Scientist: The target is a DUF2250 domain-containing protein from Thermodesulfobacterium: MSKTSLPWEKLDHKDWEILKDLYKDGADCAKFIARRFGWDLKETIEKLKKLEKEKFLKRVKGRFAIIRGKLKHMNHTYYEVTREVKLYFRRSKYSFKRS

The starting antibody Fv, numbered sequentially along each chain, is: VH: QVQLVESGPALVKPTQTLTLTCSFSGFSLTTGSITISWIRQPPGKALEWLALIWSDDYKEYSSSLKTRLTISKDTSKSQVVLTMTNMDPVDTATYYCARKLNVKYQPTTAFGLWGRGTLVTVSS VL: QPVLTQPPSASGTPGQRVTISCSGSSSNLGDYIVSWYQQVPGTAPKLLIYGNDNRLSGVPDRFSGSKSATSASLAISGLQSEDEADYYCAAAPITPSGFTVFGGGTKLTVL

Structure prediction before any mutation:
């Protein structure tokens, strides 16, 4: 499958909020995403797994990583947006601010 | 065949509440990516977006009209309902429901499917 | 939310090329995706162009769309009498959060 052939048409509103949040503020895990949005944790875990399977997200690798400005031991699954998602948001004419 | 049909009263008196129903067929709101919107057009004037609802029940309203609008869905009946309170003669318009286009590998931002519209006149 | 400005009217003769503009209130359409609609009086709008420049299947190739950071354009080449209609641009955020803004519309007359 081409890197530009992501199933964008299948994303629901919560999927878009996850992509926007992770693009703007960096990688995070299901626990903190669910807390930030006030969502059910189990549902959030399932959405992140789906977004990874569909290649919108990838897992952050390594024993330690800088996550949103903090050094973290990788005791949770952290996700970040893929290159394809970054390219979608980085069009020279587009920007996002926290709302 | 995929279609949308608007229904509701043709005449409403000022201050009354308008209730419009969008009945759809050929698709279901059980998949989370589908949206239904309401758009109106006063006679001889421009289109104005009013509200939308996603199949995951997320809702968005026109900022200028949000205190007067409520959108809801009934997935089992294949219906989306718009309620608009405190109707005024300036609200006379054709009201459309519309669904965003679903194109493989593309974000869904444009209205590809429209109902025929229903004219609502607000007059004493 | 941007305000989209279109010329109120446009005209051309059969066979000519006509361009209809759509500009944002802050001259910033970079955060938005544009679509174009044709409306024959008495009928519902019909989608022509989505995703700034993609023609919907079944729309003649004489219709084309383009977008810059500050404006969008619909071009109609080889103008025909059936192209006489109202044309609307619309803008939605690049993340489809839901809202859409329509331009004021352009009445196209084929002379």
């Amino acid at each position: 499958m081409s890197k530009t052939s992501l199933p964008w048409e299948k994303l629901d509103h919560k999927d878009w909020e996850i992509l926007k949040d992770l693009y703007k503020d960096g990688a995070d895990c299901a626990k903190f995403i669910a807390r930030r949005f006030g969502w059910d944790l189990k549902e959030t875990i399932e959405k992140l797994k789906k977004l990874e399977k569909e290649k919108f997200l990838k897992r952050v690798k390594g024993r330690f990583a800088i996550i949103r400005g903090k050094l973290k031991h990788m005791n949770h699954t952290y996700y970040e947006v893929t290159r394809e998602v970054k390219l979608y948001f980085r069009r020279s004419k587009y920007s996002f601010k926290r709302s | 065949q995929v279609q949308l049909v608007e229904s509701g009263p043709a005449l409403v008196k000022p201050t009354q509440t308008l209730t419009l129903t969008c009945s759809f067929s050929g698709f279901s709101l059980t998949t989370g990516s589908i949206t239904i919107s309401w758009i109106r057009q006063p006679p001889g004037k421009a289109l104005e977006w009013l509200a939308l609802i996603w199949s995951d029940d997320y809702k968005e309203y026109s900022s200028s009209l949000k205190t007067r609008l409520t959108i809801s869905k009934d997935t089992s009946k294949s219906q989306v309902v718009l309620t608009m309170t405190n109707m005024d003669p300036v609200d006379t318009a054709t009201y459309y429901c519309a669904r965003k286009l679903n194109v493989k590998y593309q974000p869904t931002t444009a209205f590809g499917l429209w109902g025929r519209g229903t004219l609502v006149t607000v007059s004493s | 939310q941007p305000v989209l400005t279109q010329p109120p009217s446009a005209s051309g003769t059969p066979g000519q090329r006509v361009t209809i503009s759509c500009s944002g209130s802050s001259s910033n359409l970079g955060d938005y995706i544009v679509s174009w609609y044709q409306q024959v009086p008495g009928t519902a709008p019909k989608l022509l162009i989505y995703g700034n420049d993609n023609r919907l299947s079944g729309v003649p190739d004489r219709f084309s769309g383009s977008k810059s950071a500050t404006s969008a354009s619909l071009a109609i080449s080889g103008l025909q009498s059936e192209d006489e209609a109202d044309y609307y641009c619309a803008a939605a955020p690049i993340t489809p959060s839901g809202f859409t803004v329509f331009g004021g519309g352009t009445k196209l007359t084929v002379l």

Colleague: The structures and effects we discuss are a model's predictions, plausible but unverified by measurement.

Scientist: With heavy-chain Y58M and Y105K and light-chain Y32F, does predicted binding go down?

Colleague: Yes, it goes down. Heavy-chain Tyr105 lies against target Ser5 and Leu6. Lysine loses those contacts and the backbone hydrogen bond to target Glu9, and the antibody shifts. Met58 still meets target His13.

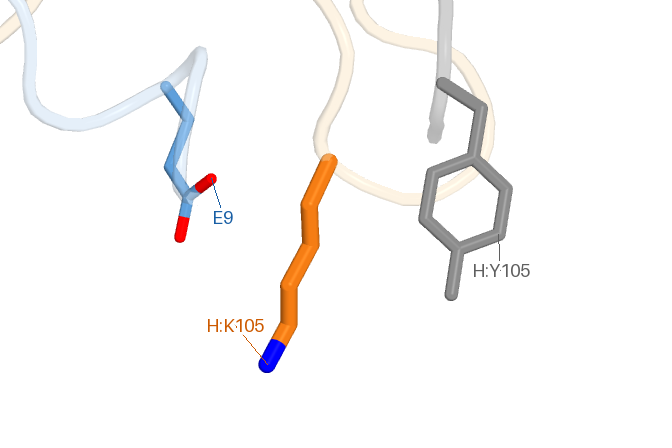
Heavy-chain Y105K by target Glu9, old binder overlaid on the new pose, with the old side chain gray, the new orange and target residues blue. These views use one predicted model apiece and draw its polar contacts as dashes; the discussion ignores those that don't recur across predictions.

Scientist: Light-chain N28S, G30Y and Y32S: keep, cut or indifferent?

Colleague: Indifferent; predicted binding is about flat. In CDR-L1, Tyr30 adds packing on target Lys93, to no evident benefit, while Ser32 only grazes target Ser92.

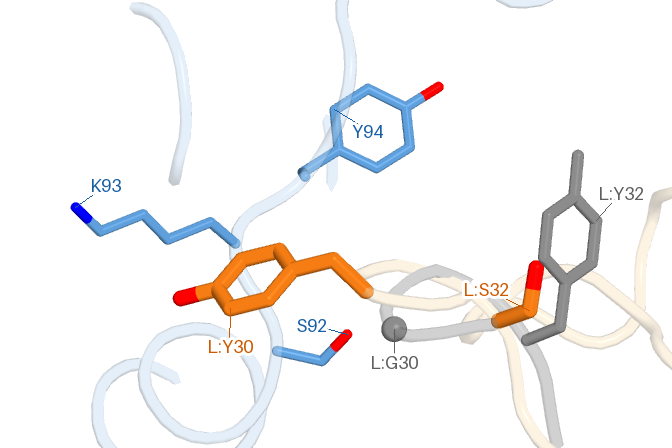
Light-chain G30Y and Y32S by target Ser92, Lys93 and Tyr94.

Scientist: How does predicted affinity change with heavy-chain W54Y and K104T and light-chain T95P?

Colleague: It falls sharply. Heavy-chain Trp54 spans target Asp12 and His13, whereas the smaller tyrosine covers only His13. Light-chain Pro95 keeps target Trp16 but lets go of Lys20 and Phe89, and the pose moves.

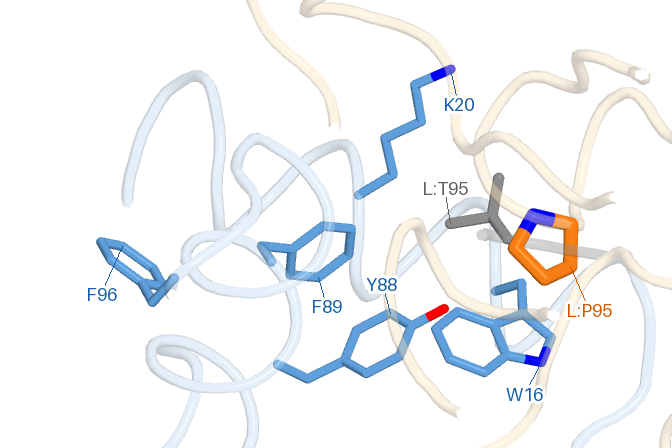
Light-chain T95P by target Trp16, Lys20, Tyr88 and Phe89.

Scientist: Do heavy-chain W54Y, Y58Q and Q106M weaken or strengthen the modelled association?

Colleague: They weaken it greatly. Tyr54 again misses target Asp12, Gln58 offers target His13 no aromatic face, and Met106 loses a backbone hydrogen bond to target Glu9. Both mutants with W54Y fare badly, which suggests the larger ring matters.

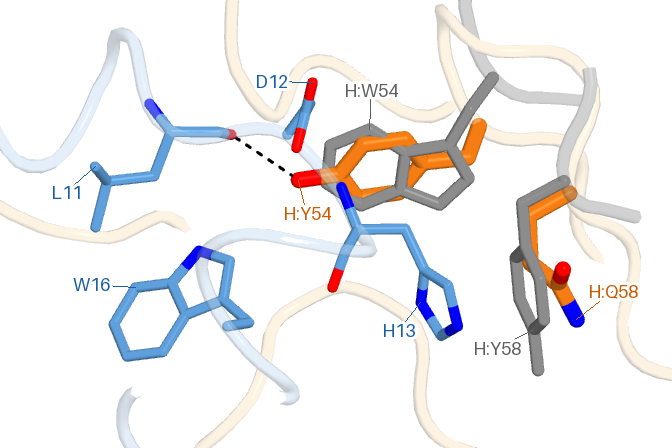
Heavy-chain W54Y and Y58Q by target Asp12, His13 and Trp16.

Scientist: Is binding predicted to drop with heavy-chain Y105K and light-chain D31W and P96W?

Colleague: Yes, steeply. The light-chain tryptophans rest on target Lys93 and Trp16, respectively. But heavy-chain Lys105 again gives up target Ser5 and Leu6 as the antibody shifts, despite a backbone hydrogen bond to target Glu9.

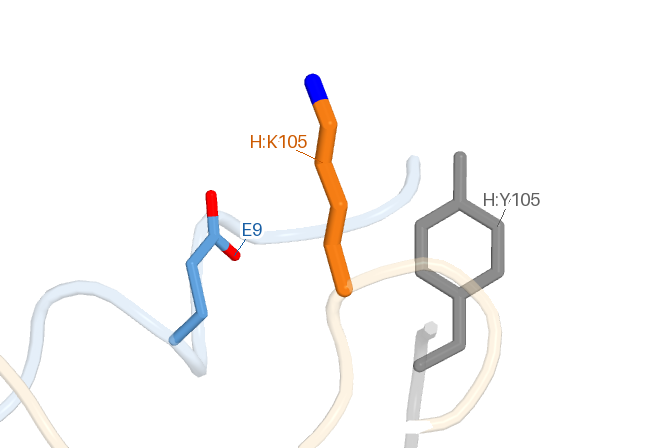
Heavy-chain Y105K by target Glu9, old binder overlaid on the new pose.

Scientist: What's your call on light-chain L29I, I94P and S97I?

Colleague: Keep; predicted binding improves, so this becomes the working design. In CDR-L3, Pro94 retains the backbone hydrogen bond to target Tyr88 and extends its packing to Phe89 and Ser92. Ile97 reaches target Trp16 and Glu17, which serine did not. The added nonpolar contact probably helps, while Ile29 stays off the interface.

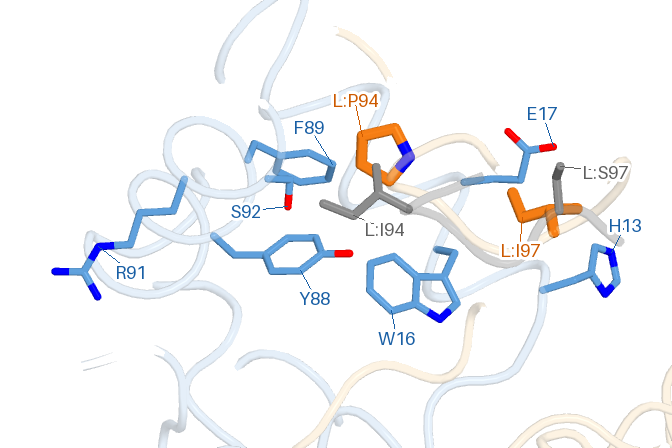
Light-chain I94P and S97I by target Trp16, Glu17, Tyr88, Phe89 and Ser92.

Scientist: Describe the change in predicted affinity from heavy-chain Q106K and light-chain Y32D and N52D.

Colleague: It holds roughly steady, so the working design stands. Light-chain Asp32 gains a salt bridge to target Arg98, but Asp52 loses a hydrogen bond to target Ser92's backbone, perhaps offsetting it. Heavy-chain residue 106 remains marginal.

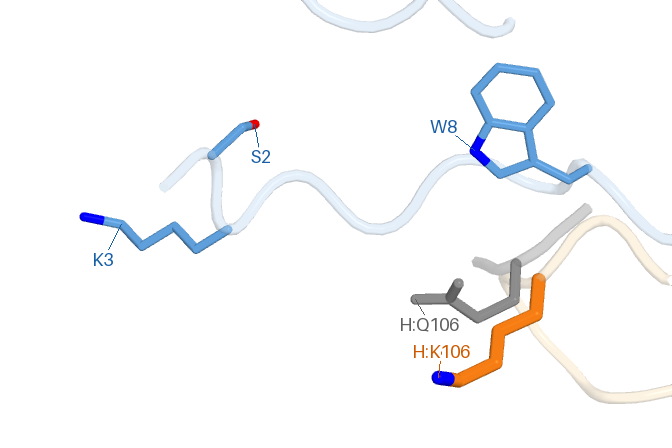
Heavy-chain Q106K by target Ser2, Lys3 and Trp8.

Scientist: Is the modelled association weaker or stronger with heavy-chain Y58V and V103A and light-chain N54V?

Colleague: Weaker. Val58 still touches target His13, but heavy-chain Asp56 loses its hydrogen bond to that histidine. Tyrosine's broad ring may support this patch better. The other edited positions make little or no contact.

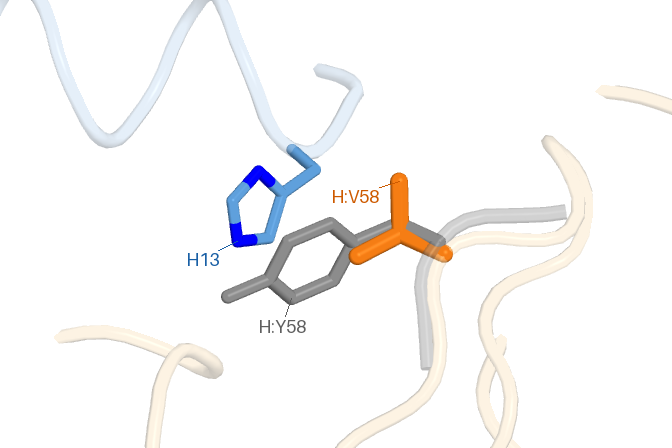
Heavy-chain Y58V by target His13.

Scientist: After heavy-chain Y105L and light-chain G30Y and D53H, does predicted binding decline?

Colleague: Yes, by a lot. Leu105 leaves target Ser5 and Leu6, and in the shifted pose heavy-chain Pro107 comes off target Tyr88. Light-chain His53 trades target Ser95 for Phe96. G30Y was tolerated earlier, so I suspect the lost tyrosine.

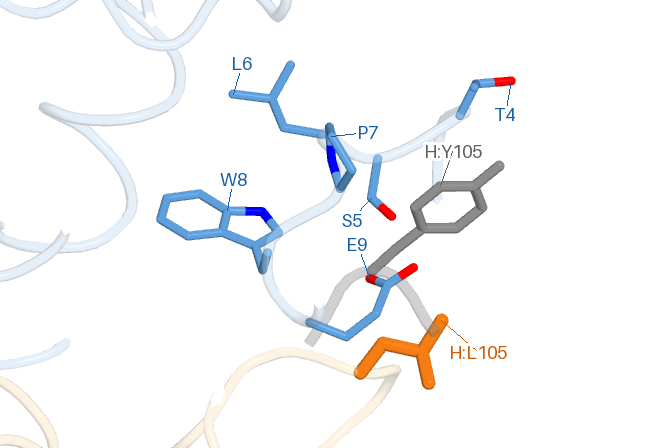
Heavy-chain Y105L by target Ser5, Leu6 and Glu9.

Scientist: Keep or cut light-chain D53N, P94L and P96A?

Colleague: Indifferent; predicted binding is about level, so we carry none forward. Leu94 preserves the backbone hydrogen bond to target Tyr88, Ala96 still meets target Trp16, and Asn53 stays on target Ser95. Neither proline seems essential here.

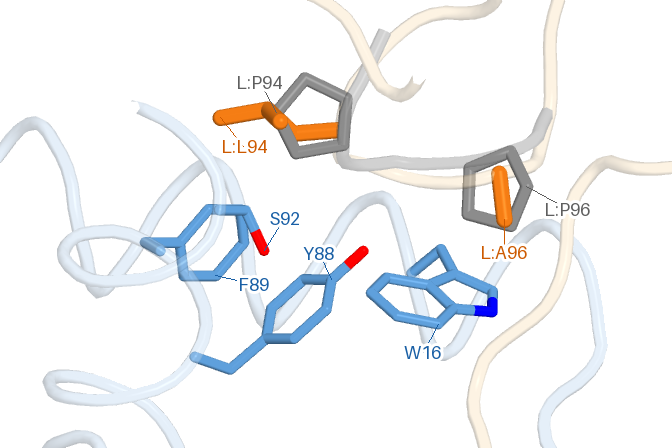
Light-chain P94L and P96A by target Trp16, Tyr88, Phe89 and Ser92.

Scientist: What happens to predicted affinity with heavy-chain D56N and light-chain N54E and I97S?

Colleague: It falls. Asn56 removes a negative charge near target Asp12 and keeps the hydrogen bond to His13, which looks favorable. But Ser97 surrenders isoleucine's packing on target Trp16 and Glu17, the likelier cost.

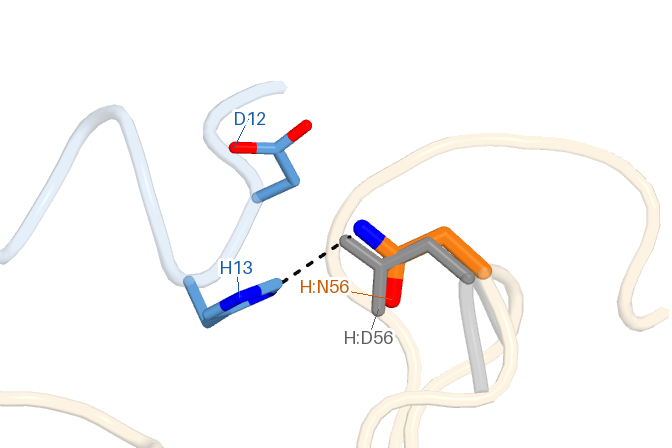
Heavy-chain D56N by target Asp12 and His13.

Scientist: Do heavy-chain Y105E and Q106P and light-chain I33V strengthen or weaken the predicted association?

Colleague: They weaken it. In CDR-H3, Glu105 has no lasting contact, possibly repelled by target Glu9, and Pro107 loses target Trp8 and Trp16. Pro106 may also constrain the loop. Light-chain Val33 stays on target Ser92.

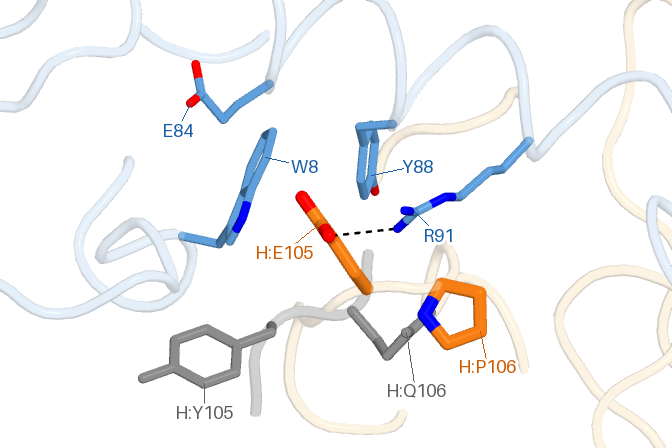
Heavy-chain Y105E and Q106P by target Trp8 and Tyr88, old binder overlaid on the new pose.

Scientist: With light-chain Y32D, N52D and T95P, does predicted binding go down?

Colleague: No, it goes up, giving a new working design. Pro95 keeps target Trp16 and gains a backbone hydrogen bond to Tyr88. The antibody resettles, bringing heavy-chain Trp54 onto target Trp16. Neither new aspartate holds a contact. T95P appeared in a poor mutant earlier, so its value may depend on having heavy-chain Trp54 or light-chain Pro94.

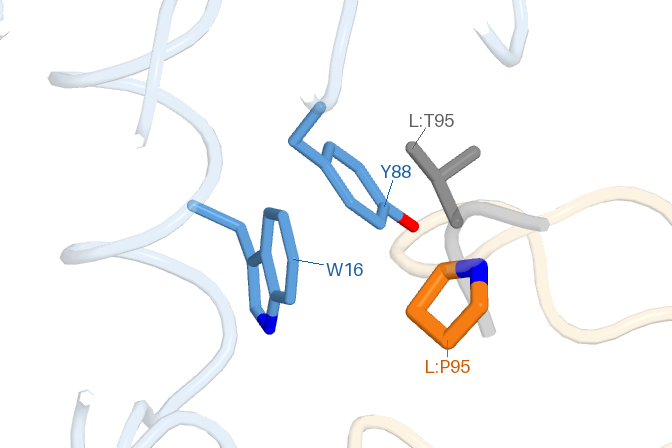
Light-chain T95P by target Trp16 and Tyr88, old binder overlaid on the new pose.

Scientist: Give me a call on heavy-chain P107T and light-chain P95Y and F99A.

Colleague: Cut; predicted binding worsens. Thr107 adds a hydrogen bond to target Tyr88, and Tyr95 one to target Glu17. However, position 95 loses its backbone bond to target Tyr88, and light-chain Pro96 comes off target Trp16 and Lys20. The rigid prolines may fit better.

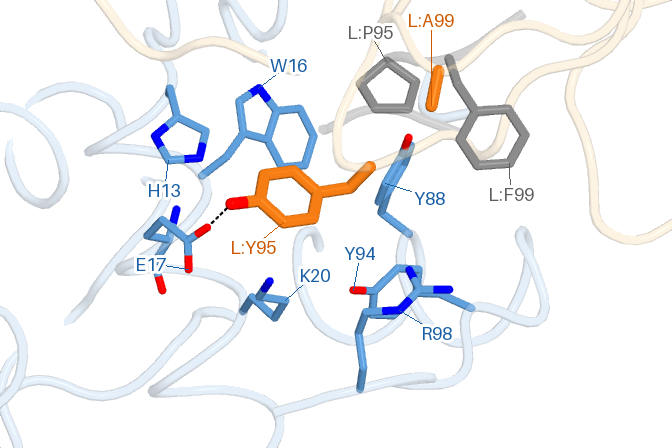
Light-chain P95Y and F99A by target Trp16, Glu17, Lys20 and Arg98.

Scientist: Where does predicted affinity go with heavy-chain Y58L and Y105M and light-chain D32Y?

Colleague: Far down. Met105 actually touches more of the target, Ser5 through Pro7, and Leu58 stays on target His13. Heavy-chain Pro107 loses target Trp16 and light-chain Pro93 loses target Arg98, but the contacts hardly explain so large a drop.

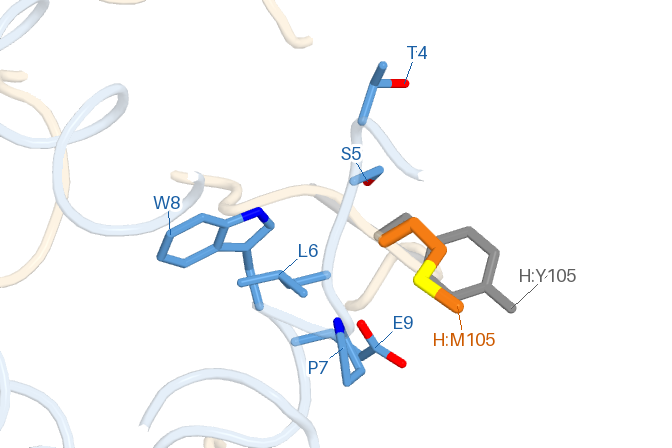
Heavy-chain Y105M by target Ser5, Leu6, Pro7 and Glu9.

Scientist: Do heavy-chain Y58L and Y105K and light-chain F99L loosen or tighten the modelled association?

Colleague: They loosen it greatly. Lys105 adds backbone hydrogen bonds to target Thr4 and packs on Ser5 and Leu6, while Leu99 loses a faint touch on target Arg98. Again contacts explain little; the common thread is losing both heavy-chain tyrosines.

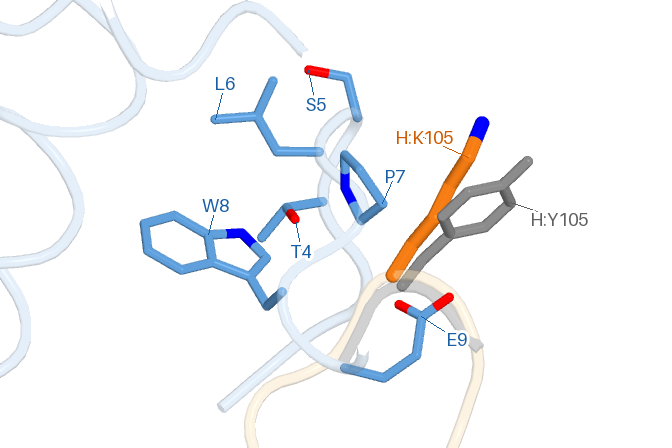
Heavy-chain Y105K by target Thr4, Ser5, Leu6 and Glu9.

Scientist: Does predicted binding fall with heavy-chain E60L and Q106K and light-chain F99Y?

Colleague: No, it rises, and this becomes the working design. Phe99 only brushed target Arg98, whereas tyrosine, with its added hydroxyl, hydrogen-bonds to it. That is the likeliest gain, since Leu60 is off the interface and Lys106 only skims target Trp8 and Glu9.

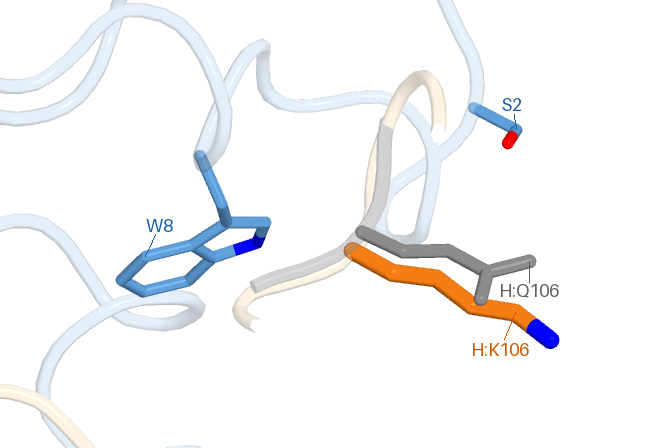
Heavy-chain Q106K by target Ser2 and Trp8.

Scientist: And heavy-chain S33Q, Y58Q and P107F: keep, cut or indifferent?

Colleague: Cut; predicted binding is far worse, and the antibody cannot be placed reliably. Ser33 had hydrogen-bonded to target Leu11's backbone, and Pro107 nestled among target Trp8, Trp16 and Tyr88. Larger side chains may crowd both sites, though that is conjecture.

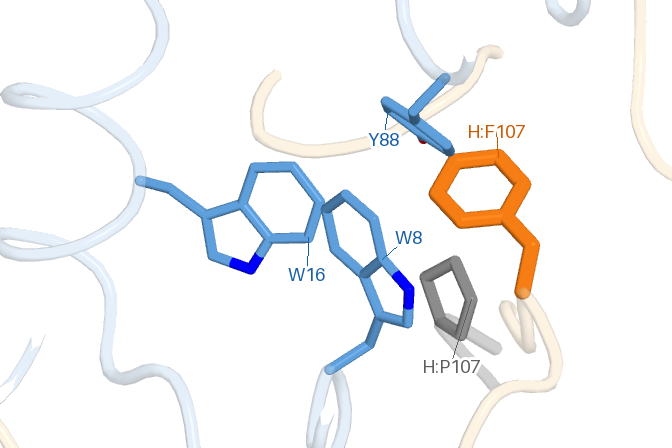
Heavy-chain P107F by target Trp8, Trp16 and Tyr88, the mutant overlaid on the earlier pose.

Scientist: Which design is best overall?

Colleague: The working design, predicted to bind far better than the start. It carries heavy-chain E60L and Q106K and light-chain L29I, Y32D, N52D, I94P, T95P, S97I and F99Y: VH: QVQLVESGPALVKPTQTLTLTCSFSGFSLTTGSITISWIRQPPGKALEWLALIWSDDYKLYSSSLKTRLTISKDTSKSQVVLTMTNMDPVDTATYYCARKLNVKYKPTTAFGLWGRGTLVTVSS VL: QPVLTQPPSASGTPGQRVTISCSGSSSNIGDDIVSWYQQVPGTAPKLLIYGDDNRLSGVPDRFSGSKSATSASLAISGLQSEDEADYYCAAAPPPPIGYTVFGGGTKLTVL

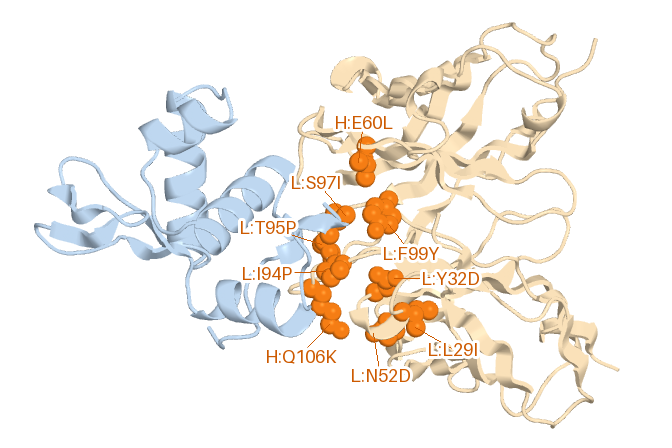
The final complex, target pale blue and binder pale orange, with changed side chains as orange spheres.

Scientist: So what does this target want?

Colleague: The predictions favor aromatics at heavy-chain 54, 58 and 105: tryptophan over target Asp12, His13 and Trp16, tyrosine on His13, and tyrosine by Ser5 and Glu9. They favor a small heavy-chain Ser33 against the target backbone and a compact Pro107 among target Trp8, Trp16 and Tyr88.

On the light chain, they favor a proline-rich CDR-L3, with Pro95 on target Trp16 and Tyr88, and a nonpolar Ile97, which ends up against target Tyr94, Arg98 and Ser99. Target Arg98 suits polar partners: light-chain Tyr99 hydrogen-bonds to it, and Asp32 forms a salt bridge in the final model.

Avoid replacing those heavy-chain aromatics or enlarging heavy-chain 33 and 107, even for extra contacts. Every mutant that does so is predicted to be worse, though edits always come in groups, so single-residue credit remains an inference.